The target is an HTH LytTR-type domain-containing protein from Eubacteriales.

Target sequence: MGECKLLIKENEGILVCGNSTRVARIRVRDINYISCDNRIITIHTDGFQDSFYGKIGEVYNVLKGYGFEYVNESEIVNIMKIRKMHTNYVVLHEETELICSKTCKHRVRELMWN

Starting minibinder sequence: NSPSEAEKEQFRNVIDELIAILIEMIEEGSSKEQLKKFAEFIKSMREDYGPNYEEFLKEQRERLEKLKKEINQ

All structures and outcomes described here are model predictions, and none has been checked by experiment.

The first variant changes the binder's Q to F at position 10 and F to W at position 38, which is predicted to make it a poorer binder than the starting design. In the first helix, Q10 only grazes target S20 and T21, while F38 in the second helix rests against target L7. Both replacements are bulkier and may crowd the interface, but the variant has no reliable placement to show this. The starting design remains the incumbent, the best so far.

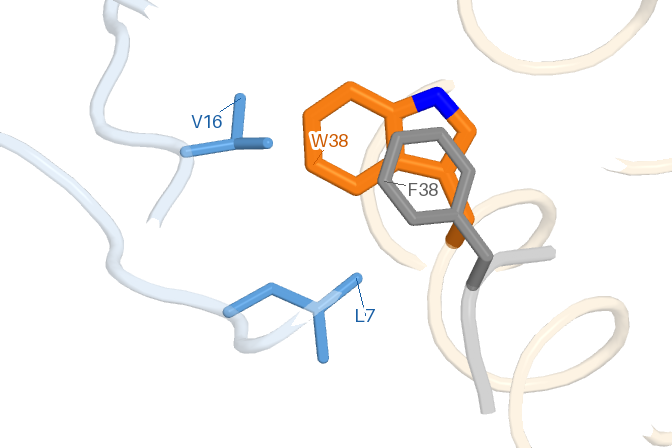
F to W at position 38 is shown with target L7 and V16, with the old side chain gray, the new one orange and target residues blue. Only one of the repeated predictions is pictured each time, with dashes for its possible hydrogen bonds; the discussion ignores those that don't recur across predictions.

Put simply, L to V at position 18 with E to R at position 28 is expected to make the binder stick less tightly. Binder L18 touches target V23, which a shorter valine may struggle to reach. Binder E28 forms a salt bridge with target K9 but also lies near the acidic target E12. Arginine could relieve that repulsion, at the price of facing a positive lysine.

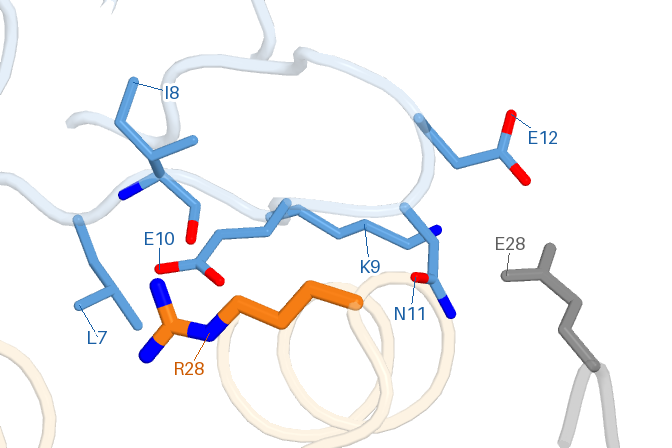
E to R at position 28 is shown with the target stretch from L7 to E12.

Modeling suggests that the binder loses affinity with V to Y at position 14 and F to L at position 38. Binder V14 sits against target T21, R22 and V23, where a loop runs into a strand, and a tyrosine ring may not fit there. Leucine also reshapes the surface offered to target L7, so either substitution could be responsible.

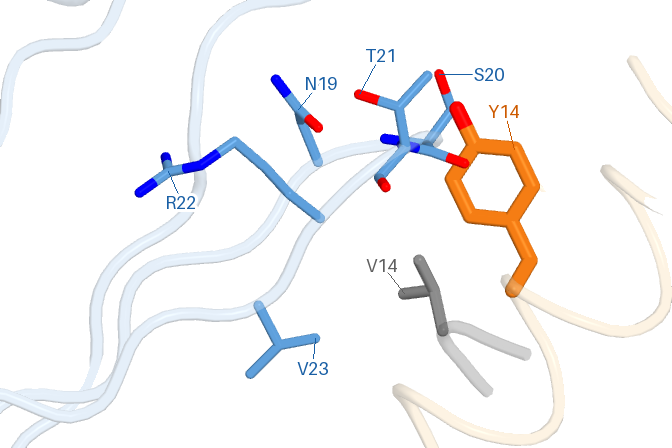
V to Y at position 14 is shown with target N19 through V23.

If M to F at position 25 and E to K at position 62 are tested together, they are expected to come out behind the incumbent. Binder M25 lies along target K9, and a rigid ring may follow that side chain less easily than methionine does. Binder E62, in the third helix, has no lasting contact with the target, so any effect of its charge reversal is probably indirect.

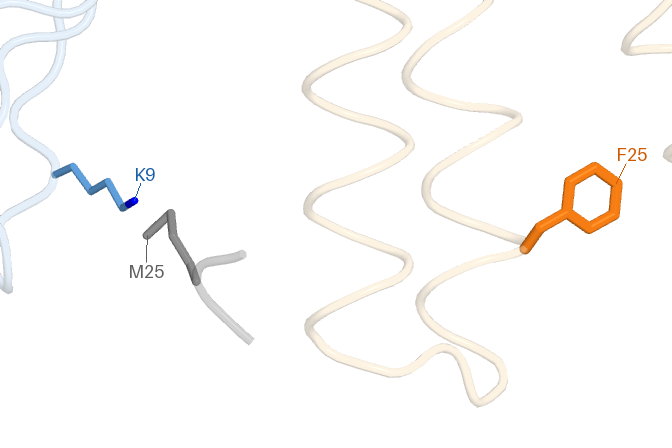
M to F at position 25 is shown with target K9.

With V to L at position 14 and Y to L at position 49, predicted affinity goes down. Binder Y49, in the second helix, hydrogen-bonds to the backbone of target E3 and touches target N19 and S20. Leucine offers this polar patch no side-chain hydrogen bond. At position 14, its extra length may be awkward against target T21 through V23.

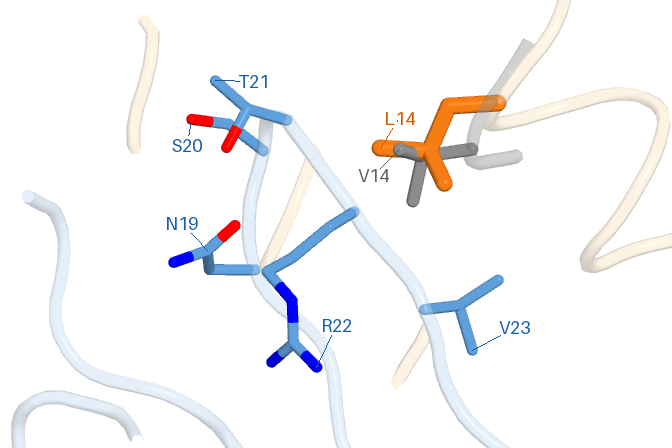
V to L at position 14 is shown with target N19 through V23.

Changing F to M at position 11 and L to F at position 18 gives what is computed to be a weaker binder. In the incumbent, F11 covers target S20 and L18 meets target V23. The pair effectively moves an aromatic ring two turns along the first helix. Both sites stay hydrophobic, which suggests that shape matters as well as hydrophobicity.

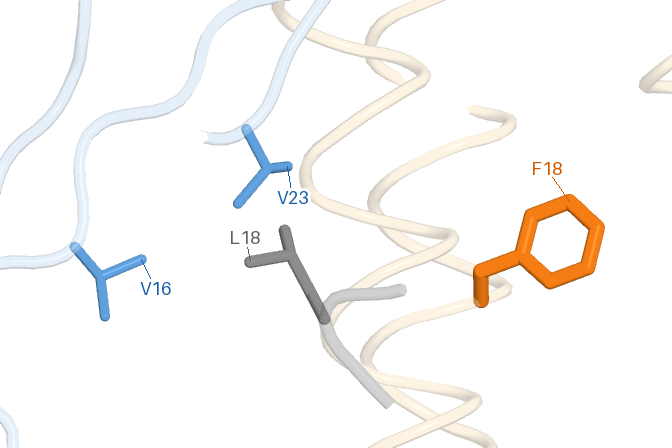
L to F at position 18 is shown with target V16 and V23.

Against the incumbent, V to S at position 14 with F to Y at position 38 is predicted to yield a poorer binder. Serine gives up the branched hydrocarbon that meets target T21 through V23, and tyrosine adds a hydroxyl to the ring beside target L7. Burying a hydroxyl without a partner is costly, which could apply at either site.

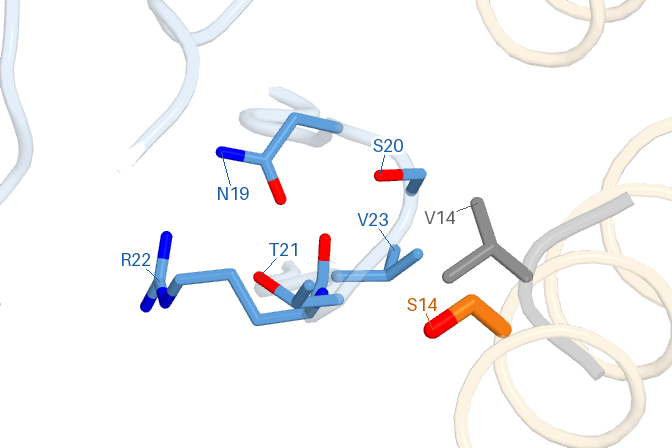
V to S at position 14 is shown with target N19 through V23.

In plain terms, F to Q at position 11 and S to H at position 30 loosen the binder's predicted grip. Glutamine replaces the broad ring over target S20 with a flexible, polar chain. Binder S30, in the loop between the first two helices, only brushes target N11. The model cannot place this variant with confidence, so what histidine does there is unclear.

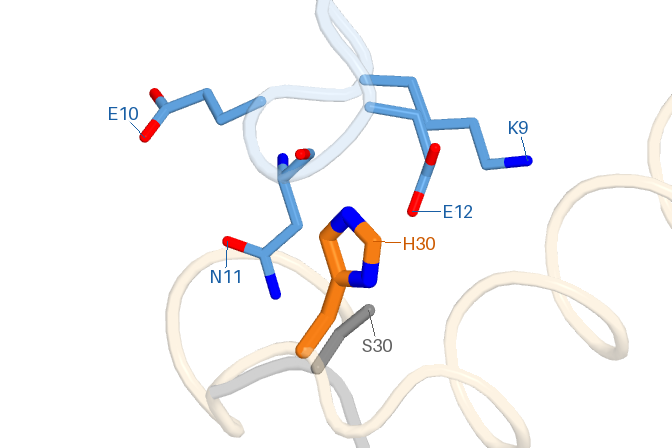
S to H at position 30 is shown with target K9 through E12.

Modeling suggests a loss of affinity upon changing Q to E at position 34 and M to Q at position 45. Binder Q34 touches target E10 and hydrogen-bonds to target N11, so glutamate would put two negative charges side by side. Binder M45 nestles against target K5, G18 and N19, a site that may prefer a nonpolar occupant to an amide.

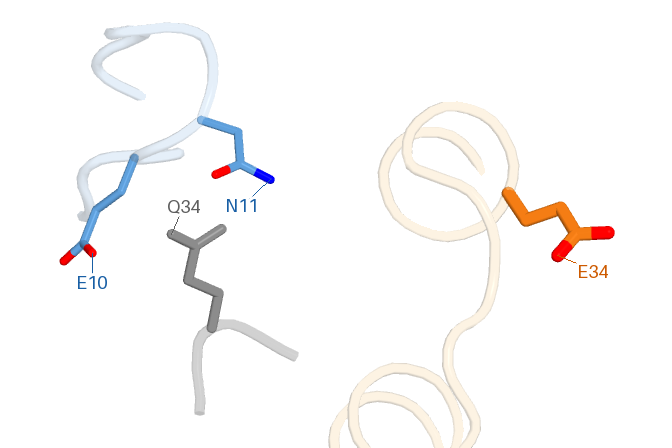
Q to E at position 34 is shown with target E10 and N11.

In a test, F to Y at position 11 with E to T at position 24 would be expected to trail the incumbent. Binder E24 forms salt bridges with both K9 and R25 on the target's strands, and short, neutral threonine can make neither. That is a plausible cause, although the hydroxyl added near target S20 may also contribute.

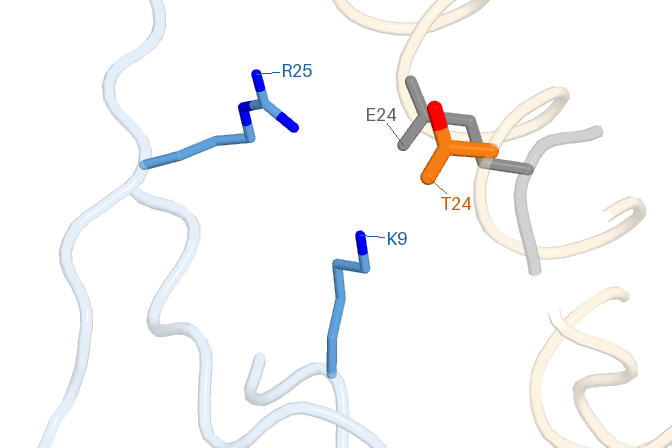
E to T at position 24 is shown with target K9 and R25.

With M to I at position 45 and Y to K at position 49, predicted affinity goes up. Binder I45 keeps methionine's contacts with target K5, G18 and N19. Binder K49 gives up tyrosine's contacts with target E3 and N19, but stays against target S20 and now hydrogen-bonds to it. Elsewhere, binder V14 also reaches S20, while target K5 loses its hydrogen bond with binder S44 and its packing with binder D48.

The gain may reflect a closer fit around the target's S20 loop, or a less flexible side chain filling the same site at position 45. Both substitutions are carried forward in the new incumbent.

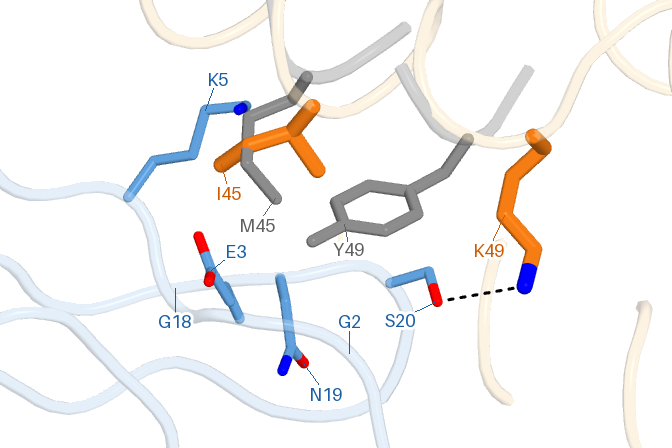
M to I at position 45 and Y to K at position 49 are shown with target G2, E3, K5 and G18 through S20.

Changing E to V at position 28 and S to L at position 44 leaves a much weaker binder in the predictions. Valine cannot keep the salt bridge from binder E28 to target K9. Binder S44 lies against target K5, where leucine may be too bulky. Both substitutions remove a polar neighbor from a target lysine, and their effects cannot be separated.

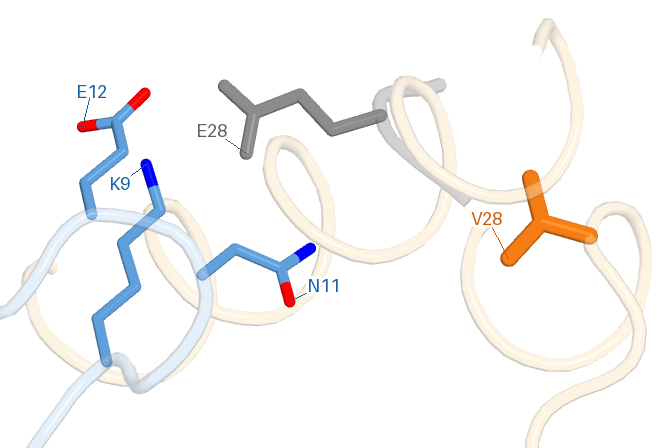
E to V at position 28 is shown with target K9, N11 and E12.

Compared with the incumbent, Q to S at position 34 with I to S at position 45 is predicted to give a far poorer binder. Binder Q34 reaches target E10, and binder I45 fills the space by target K5, G18 and N19. Serine is probably too short for either job, leaving the second helix less supported at two separate points.

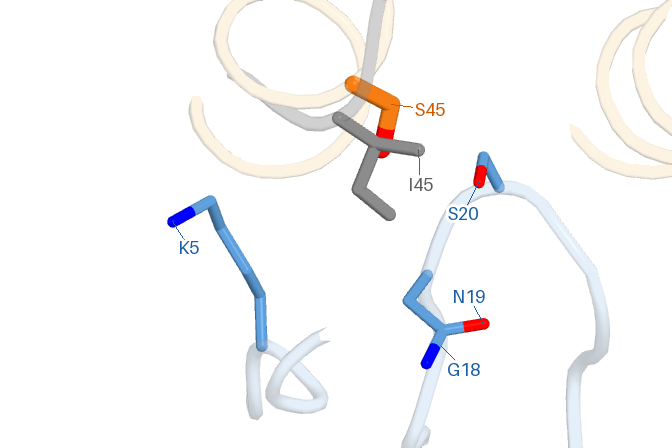
I to S at position 45 is shown with target K5 and G18 through S20.

Put simply, E to P at position 24 and I to F at position 45 are expected to make the binder stick far less tightly. Proline forfeits the salt bridges to target K9 and R25 and, lacking a backbone amide hydrogen, tends to disrupt a helix. Phenylalanine keeps position 45 hydrophobic but may overfill the space beside target G18.

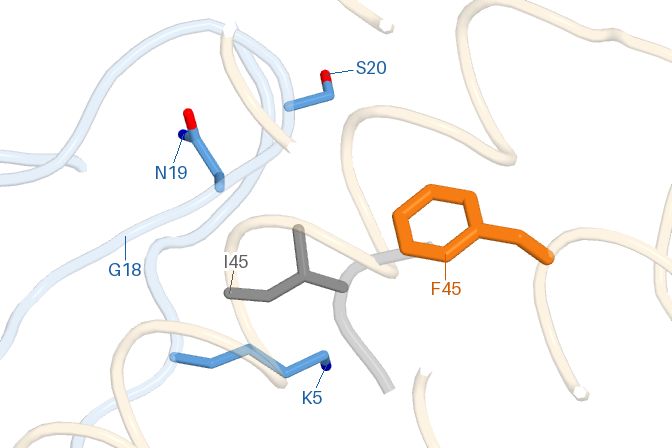
I to F at position 45 is shown with target K5 and G18 through S20.

Modeling suggests a large loss of affinity with Q to L at position 10 and V to L at position 14. In this incumbent, Q10 leans on target T21, and V14 fits against target S20, T21 and R22. Larger and smaller replacements for V14 have all accompanied losses, hinting at a close fit for valine, though each came with a second substitution.

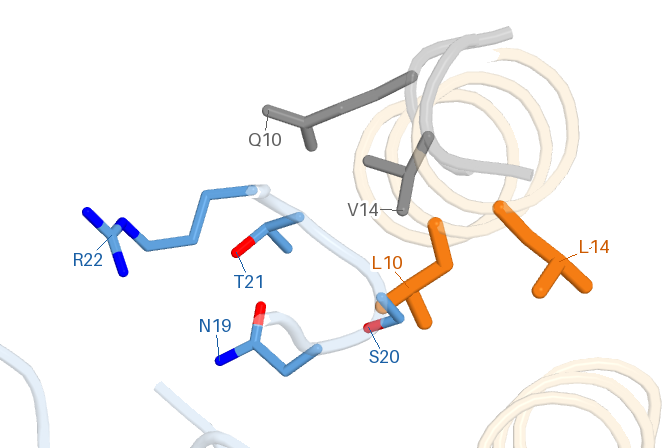
V to L at position 14 and Q to L at position 10 are shown with target N19 through R22.

If S to E at position 30 and F to M at position 41 are tested together, they are expected to come out far ahead of the incumbent. Binder S30 by now hydrogen-bonds to target N11. Its longer replacement lies along target K9, E10 and N11 and hydrogen-bonds to the backbone of the last two. Backbone amides are good partners for a carboxylate, which may offset the like charge of target E10.

Binder F41 touches target K5, L6, L7 and V16, whereas M41 touches only K5, so a residue can lose contacts while the design improves. Elsewhere, binder E17 gains a salt bridge to target R25, binder I21 reaches target V16, and binder E28 adds a backbone hydrogen bond with target N11. Binder S44 and I45 lose touch with target K5 and G18, respectively. Removing the ring may let the helices settle differently, but neither substitution can be credited alone. This variant becomes the incumbent.

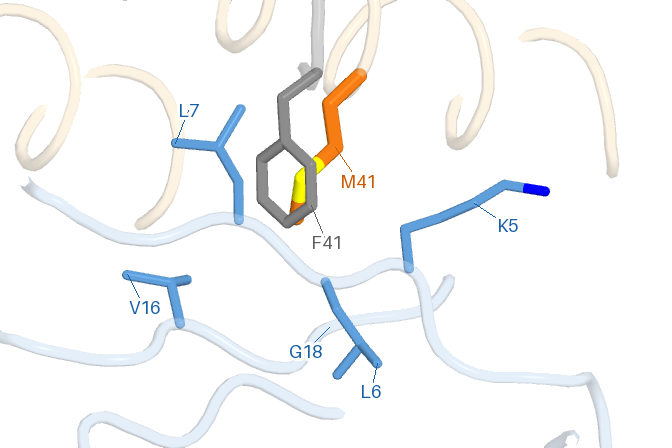
F to M at position 41 is shown with target K5, L6, L7, V16 and G18.

With E to D at position 28 and Q to K at position 34, predicted affinity falls sharply. Binder E28 pairs with target K9 and also contacts target N11 and E12; aspartate keeps the charge but shortens the reach. Binder Q34 now touches target L7 and E10 and hydrogen-bonds to the backbone of target I8. Lysine might seem a natural partner for E10, but it may be unable to reproduce the amide's bonding geometry.

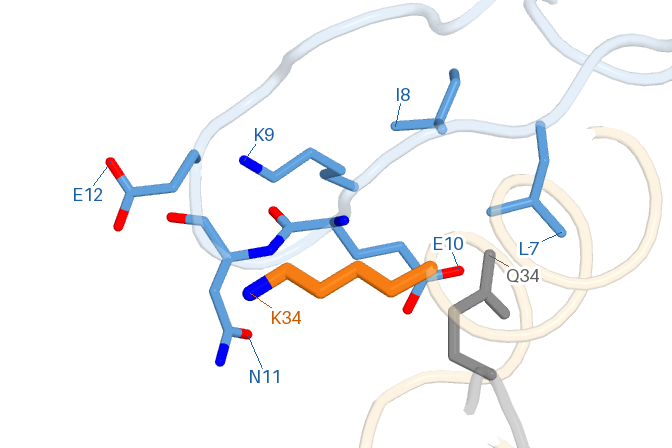
Q to K at position 34 is shown with target L7 through E12.

Changing F to M at position 38 and R to I at position 61 produces what is computed to be a stronger binder. Binder F38 touches target L7 and V16, while M38 keeps only L7. Meanwhile, binder M25 gains contact with target L7 and binder I45 regains target G18, so flexible methionine may let its neighbors fit better. Position 61, in the third helix, has no persistent target contact before or after, and the contacts do not explain any part it plays. Both substitutions pass into the incumbent.

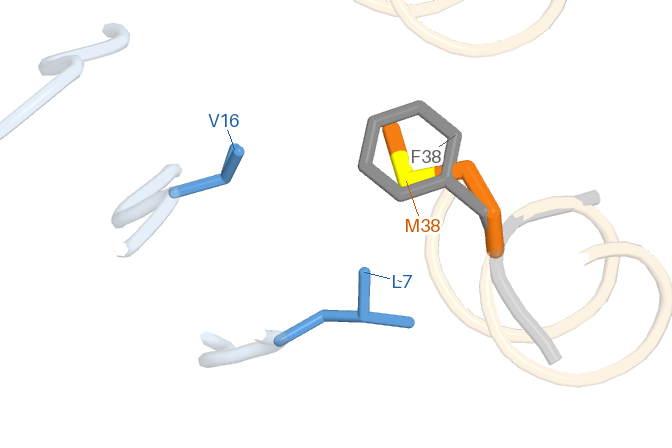
F to M at position 38 is shown with target L7 and V16.

Against the incumbent, F to L at position 11 with A to S at position 20 is predicted to leave a far poorer binder. Leucine may cover target S20 less well than the flat ring of binder F11. Binder A20 makes no regular contact with the target, but serine favors helices less than alanine and could weaken the first helix. Neither substitution is kept.

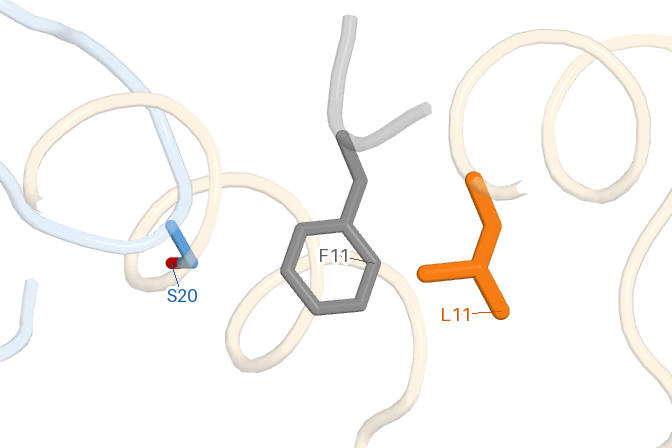
F to L at position 11 is shown with target S20.

The best design overall combines S to E at position 30, F to M at positions 38 and 41, M to I at position 45, Y to K at position 49 and R to I at position 61. It is predicted to bind far better than the starting design, and its interface is modeled with confidence.

Final sequence: NSPSEAEKEQFRNVIDELIAILIEMIEEGESKEQLKKMAEMIKSIREDKGPNYEEFLKEQIERLEKLKKEINQ

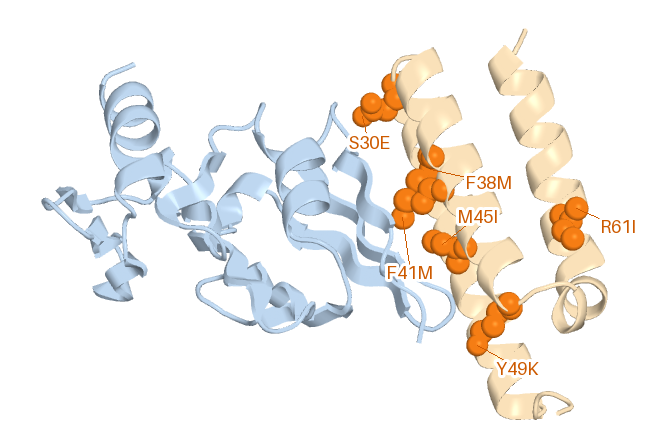
The whole final complex is shown with the target pale blue, the binder pale orange and the side chains that differ from the start as orange spheres.

The predictions favor a binder that lays moderately sized hydrophobic side chains across this target's strands. Binder V14, L18, I21 and M25 together cover target L7, V16 and V23 from the first helix, while M38, M41 and I45 meet the area around target K5, L7 and G18 from the second. Methionine is favored over aromatic rings at positions 38 and 41. Around target S20, the preferred set is aromatic F11, compact V14, branched I45 and long, polar K49.

The favored polar contacts depend on both charge and reach. Binder glutamates at positions 17, 24 and 28 engage the positive pair of target K9 and R25, while binder E30 and Q34 hydrogen-bond to the target backbone at I8, E10 and N11.

Because substitutions come in pairs and none of the rejected variants has a dependable bound structure, the lessons for single positions remain inferences. Within that limit, the predictions argue against resizing binder V14 or L18, replacing F11 or Q34, shortening or neutralizing E24 and E28, and placing a polar or aromatic side chain at position 45.